Q: The target is a hydrogenase maturation protease from Pseudomonadota, with this sequence: MIEPVFVIGVGNALRGDDGAGREVARRLRQRNLPHVRVMETEGEATALLSLMEGAQVVYLIDACVSGAAAGSFRRVDLRQSRLPEATYGLSSHGFGLAEALALAETLGRLPARCVVFAIEAENFDMGAPLSEPVARAIDAVVTALCRELETEY

The starting design is a 79-residue minibinder: MSNLTEEEIIELILKAVRQYNKHREYYREKYGITGAVPFPAINYEGDPEDIDPEKYKWISPSEFLEYIKKLYNEWKASQ

Where does it sit on the target?

A: Its two helices lie against a largely nonpolar site, including target T46, L103, T106 and L107 in helices and H93, G94 and F95 in a loop. All structures and binding effects here are computed predictions, not laboratory measurements.

Q: What does E25->S do in the binder's first helix?

A: Predicted affinity is about the same. E25 only grazes target S92, and serine only grazes target H93. Binder N21 loses its hydrogen bond to the H93 backbone, and the start remains the working design.

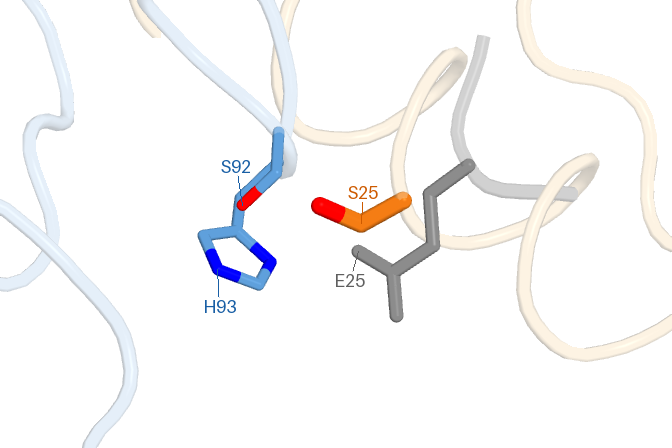
E25->S beside target S92 and H93, with the old side chain gray, the new one orange and target residues blue. Dashes in these pictures mark polar contacts in a single prediction; a bond that most other predictions lack is treated as absent in the text.

Q: And A16->K, in the same helix?

A: It is predicted to bind about as well. Neither residue makes steady contact with the target. Binder N21 loses contact with target H93 at no evident cost, and A16 stays.

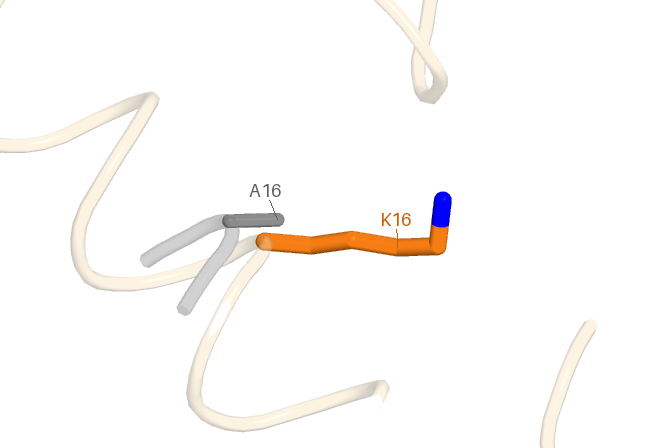
A16->K, with no target residue close enough to draw.

Q: What about I68->P with Y72->W in the second helix?

A: The pair performs similarly in silico and is not kept. Proline, like isoleucine, just brushes target L103. Tryptophan retains tyrosine's contacts with target T106 and L107 and adds a hydrogen bond to the T106 backbone. Elsewhere, binder E6 forms a salt bridge with target R109, while binder R28 approaches the like-charged target R15, so gains and losses may cancel.

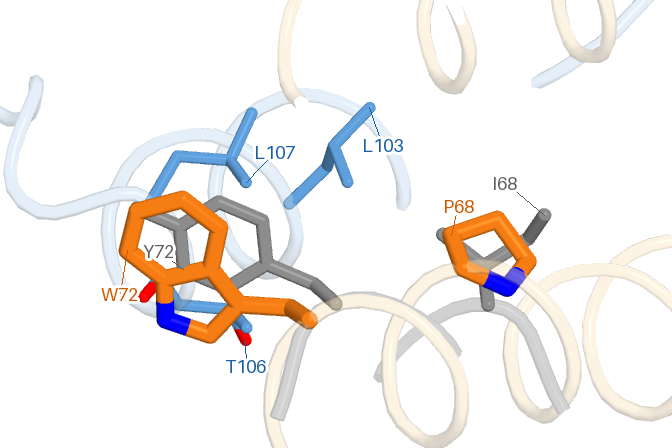
Y72->W and I68->P near target L103, T106 and L107.

Q: How does N21->S in the first helix fare with P61->A in the second?

A: This variant outperforms the start in silico and becomes the working design. Serine trades asparagine's contacts with target H93 for a hydrogen bond to target E44. Alanine rests against target F95 as proline does, and binder I68 settles against target L103. The smaller side chains may let the helices seat better, but neither change can be credited alone.

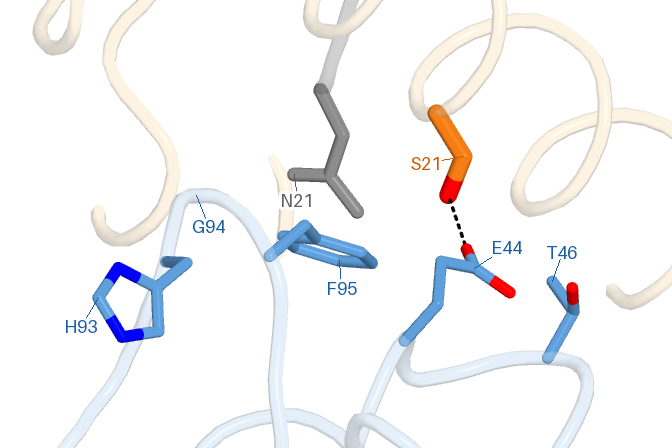
N21->S with target E44, T46, H93, G94 and F95.

Q: What follows from F64->M and L65->W in the second helix?

A: Together they are predicted to weaken binding, and both are dropped. Methionine keeps the contact with target F95, but tryptophan gives up target F95 and E99, lying against A102 and L103. Binder V17 and I68 also lose target L103. The large ring may disturb the fit, though its effect is not isolated.

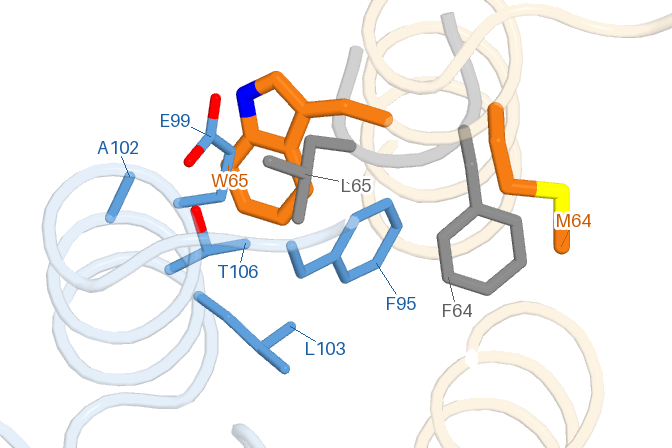
L65->W and F64->M near target F95, E99, A102 and L103.

Q: What about R24->F in the first helix?

A: Predicted affinity is higher, and F24 joins the working design. Arginine only skims target G94 and F95, whereas phenylalanine lies along S92, H93 and G94. A flat ring plausibly suits the exposed backbone around a glycine. Binder S21 and E25 also gain hydrogen bonds to target H93, although binder I68 loosens from target L103.

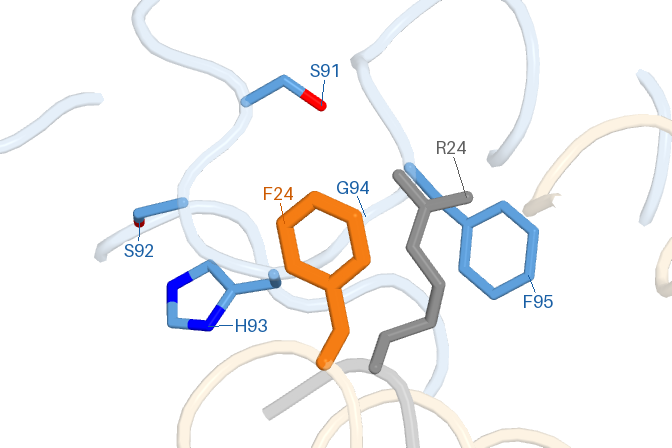
R24->F beside target residues S91 through F95.

Q: And K57->P, in a binder loop?

A: Predicted binding is essentially unchanged, so K57 stays. Neither side chain has a steady partner on the target. The hydrogen bond from binder S21 to target E44 disappears, suggesting it is dispensable here.

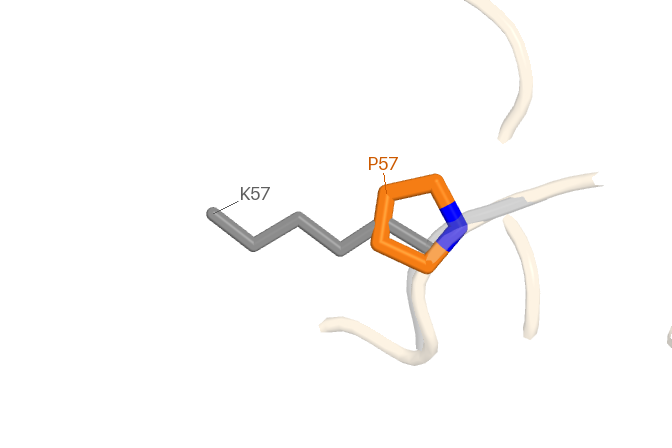
K57->P, with the old binder laid onto the new pose and no target residue close enough to draw.

Q: How do L14->N and R18->H do in the first helix?

A: The variant is predicted to bind worse and is set aside. Leucine sits against target T46, while asparagine makes only glancing contact with T46 and L49. Position 18 is marginal with either residue. Binder S21 also loses its hydrogen bond to target H93. Lost nonpolar contact at 14 is a plausible cause, but the histidine may contribute.

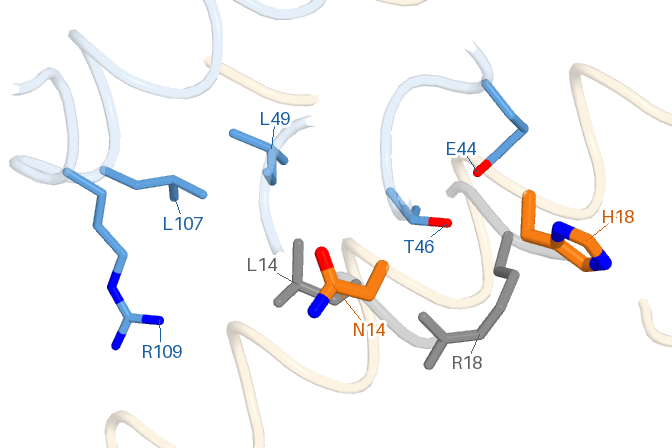
L14->N and R18->H near target E44, T46 and L49.

Q: What does V17->K do in that helix?

A: It underperforms by a wide margin in silico, so V17 stays. Valine nestles among target T46, F95 and L103. The lysine variant cannot be placed reliably, leaving its contacts unknown, but burying a long, charged side chain there is probably costly.

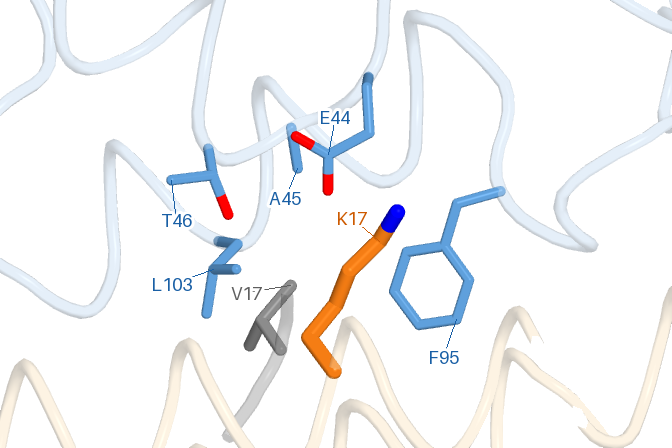
V17->K with target T46, F95 and L103.

Q: And I68->L in the second helix?

A: This change is predicted to strengthen binding and is carried forward. Isoleucine hardly reaches target L103, whereas leucine meets both L103 and F95. The two are the same size, so moving the branch farther from the backbone likely improves the fit. Binder I13, A61 and L65 also gain contacts with target L103, E99 and A102, respectively.

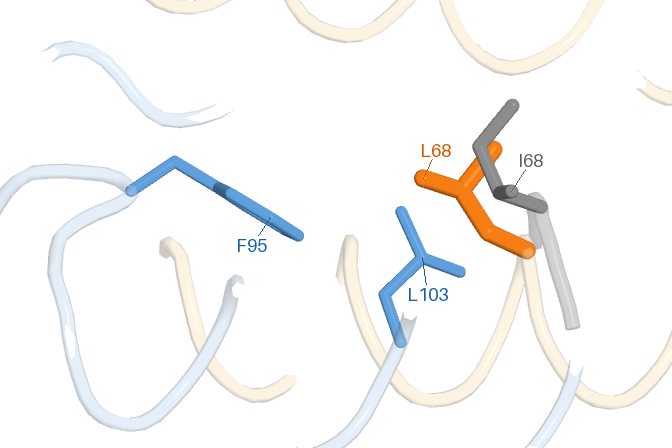
I68->L beside target F95 and L103.

Q: What about L14->T in the first helix?

A: Predicted affinity holds level, and L14 stays. Threonine preserves the contact with target T46, perhaps through its methyl group, which asparagine lacks.

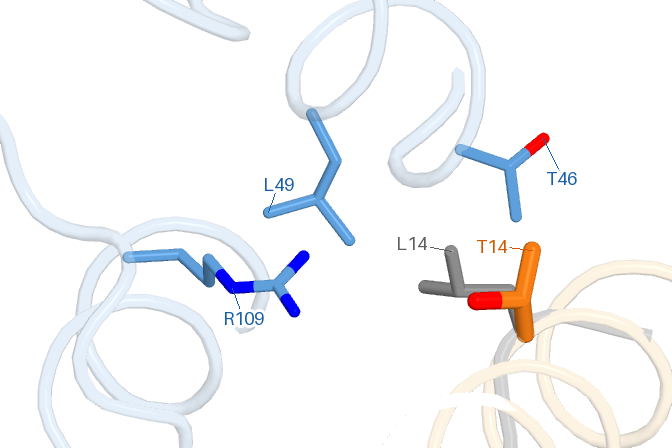
L14->T near target T46, L49 and R109.

Q: How does K69->E fare in the second helix?

A: It matches the working design in silico and is not adopted. Glutamate still leans on target T106 and adds a hydrogen bond to it, while binder S21 gains contact with target H93. The sign of the charge seems to matter little here.

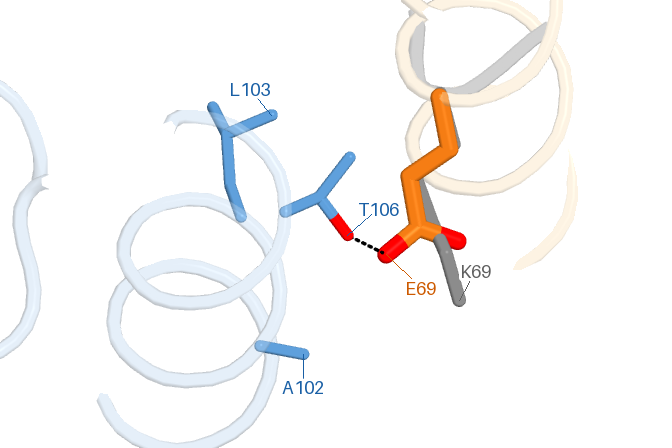
K69->E with target A102, L103 and T106.

Q: And L65->M, one turn back?

A: Predicted affinity is lower, so leucine stays. Leucine touches target F95, E99, A102 and L103, and methionine misses A102. Binder F64 and L68 also lose target F95, and binder A61 loses target E99. A flexible, unbranched chain may support this cluster less well, despite being nonpolar.

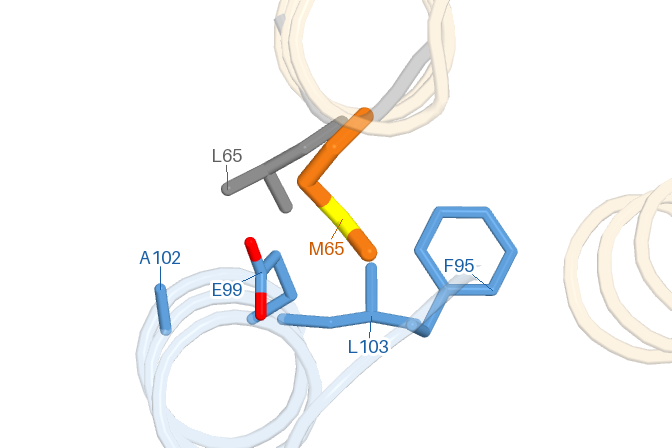
L65->M among target F95, E99, A102 and L103.

Q: What happens with I10->F in the first helix and L68->F in the second?

A: The pair is predicted to bind far worse and is dropped. F10 keeps target L107 and adds R109, which also forms a salt bridge with binder E7. F68, however, loses target F95 and scarcely meets L103. That suggests a ring fits poorly at 68, although the two changes cannot be separated.

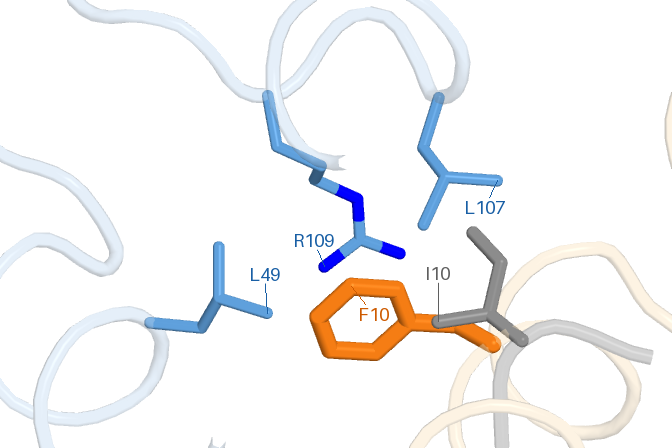
I10->F near target L49, L107 and R109.

Q: What about L65->N in the second helix?

A: It is predicted to weaken binding greatly and is not kept. Asparagine retains target F95 and E99 and forms a hydrogen bond to the E99 backbone, but loses A102 and L103. The polar bond apparently cannot replace leucine's nonpolar coverage.

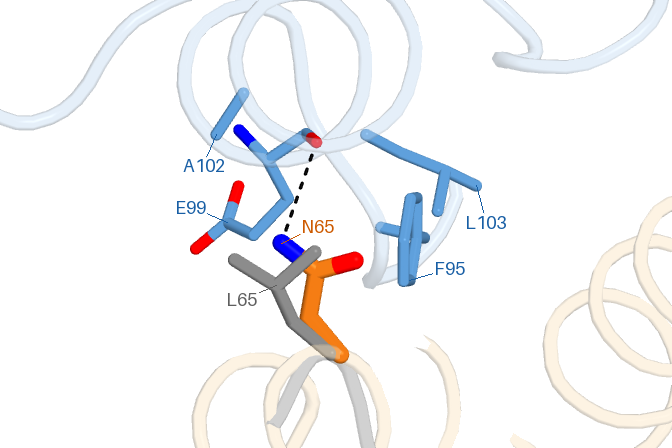
L65->N with target F95, E99, A102 and L103.

Q: And Y20->I in the first helix with L65->I in the second?

A: This variant strongly underperforms in silico, and neither change is kept. I20 makes fuller contact with target F95 than tyrosine does, but I65 loses target A102, and binder L68 loses target F95. The resemblance to the methionine variant points to shape at 65, without ruling out an effect of I20.

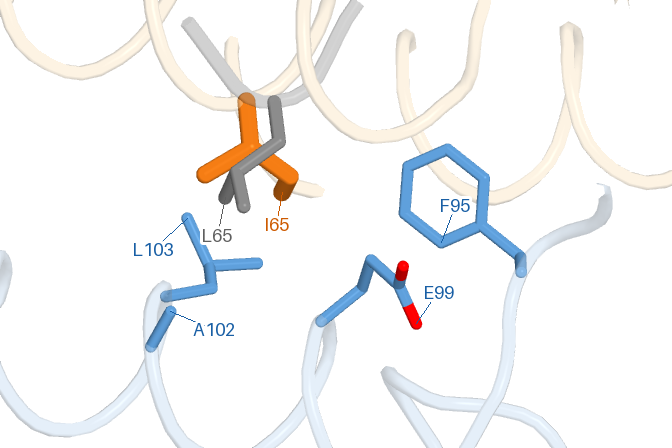
L65->I beside target F95, E99, A102 and L103.

Q: What does K69->Q do in the second helix?

A: It is predicted to bind much the same, so K69 stays. As with glutamate, the contact with target T106 gains a hydrogen bond, and binder S21 meets target H93. Such a bond may do little more than replace one to water.

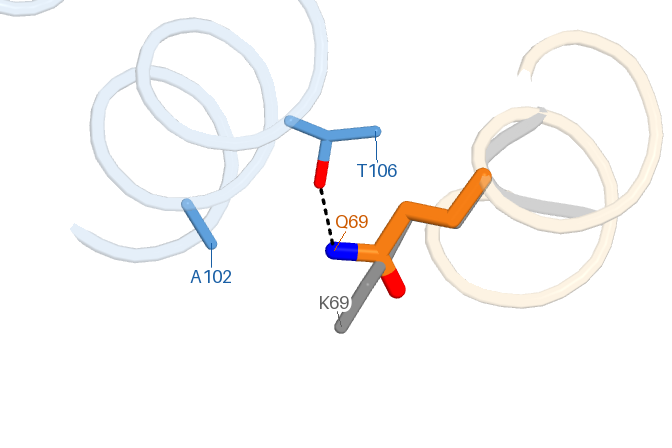
K69->Q near target A102 and T106.

Q: How about I13->Y in the first helix?

A: Predicted affinity is much lower, and I13 stays. Isoleucine rests against target L103, while tyrosine loses that contact and merely brushes L107. Binder L68 also loses target F95, suggesting that the bulky ring disrupts the surrounding fit.

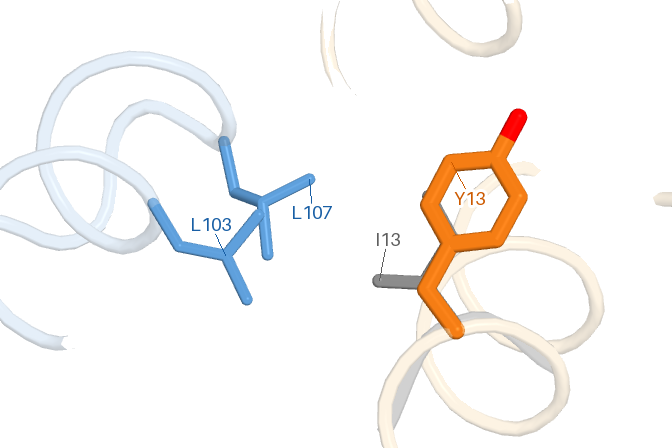
I13->Y beside target L103 and L107.

Q: And I13->R in the first helix with N73->D in the second?

A: The variant is predicted to bind far worse and is set aside. In the working design, I13 contacts target L103 and N73 only grazes target T106. No dependable bound arrangement emerges with the changes, so new contacts cannot explain the result. A charge at the nonpolar position 13 is a likely cause, though D73 may share in it.

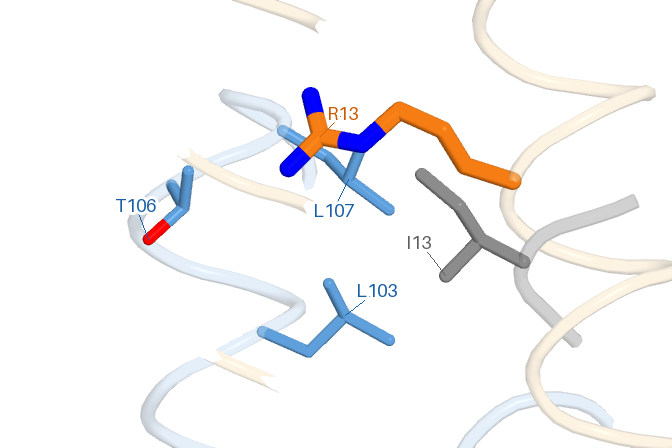
I13->R with target L103, T106 and L107.

Q: Which design comes out best overall?

A: The one carrying N21->S, R24->F, P61->A and I68->L. It is predicted to bind far better than the start, and its interface is modelled with confidence. Its sequence is: MSNLTEEEIIELILKAVRQYSKHFEYYREKYGITGAVPFPAINYEGDPEDIDPEKYKWISASEFLEYLKKLYNEWKASQ

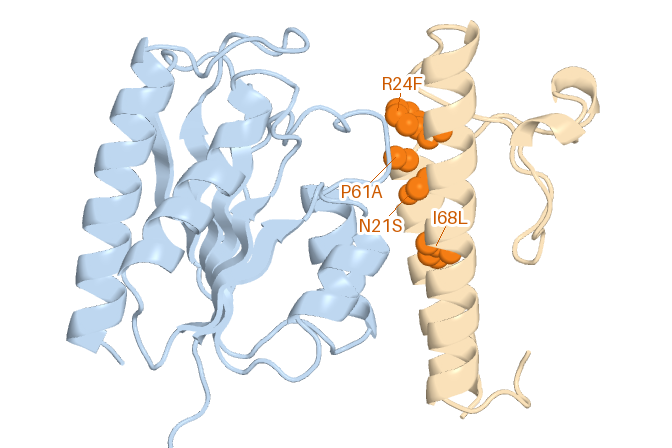
The whole final complex, with the target pale blue, the binder pale orange and side chains that differ from the start as orange spheres.

Q: What does this target want from a binder?

A: The predictions favor closely fitted nonpolar side chains around target F95 and L103, supplied by binder I13, V17, F64, L65 and L68. Shape appears to matter along with hydrophobicity: leucine is preferred to methionine at 65 and to isoleucine at 68. They also favor phenylalanine at 24 against the target's H93 and G94 loop, and the small binder residues S21 and A61 as a pair.

Around that center, binder I10 and Y72 cover target L107. Binder position 14 accepts leucine or threonine against target T46, and position 69 accepts lysine, glutamate or glutamine against target T106, where extra hydrogen bonds bring no predicted gain. The predictions argue against charged or bulky residues at binder 13, a charge at 17 and a polar residue at 65. Large rings at 65 and 68 also look unfavorable, though that evidence, like that for charge at 13, comes from paired changes.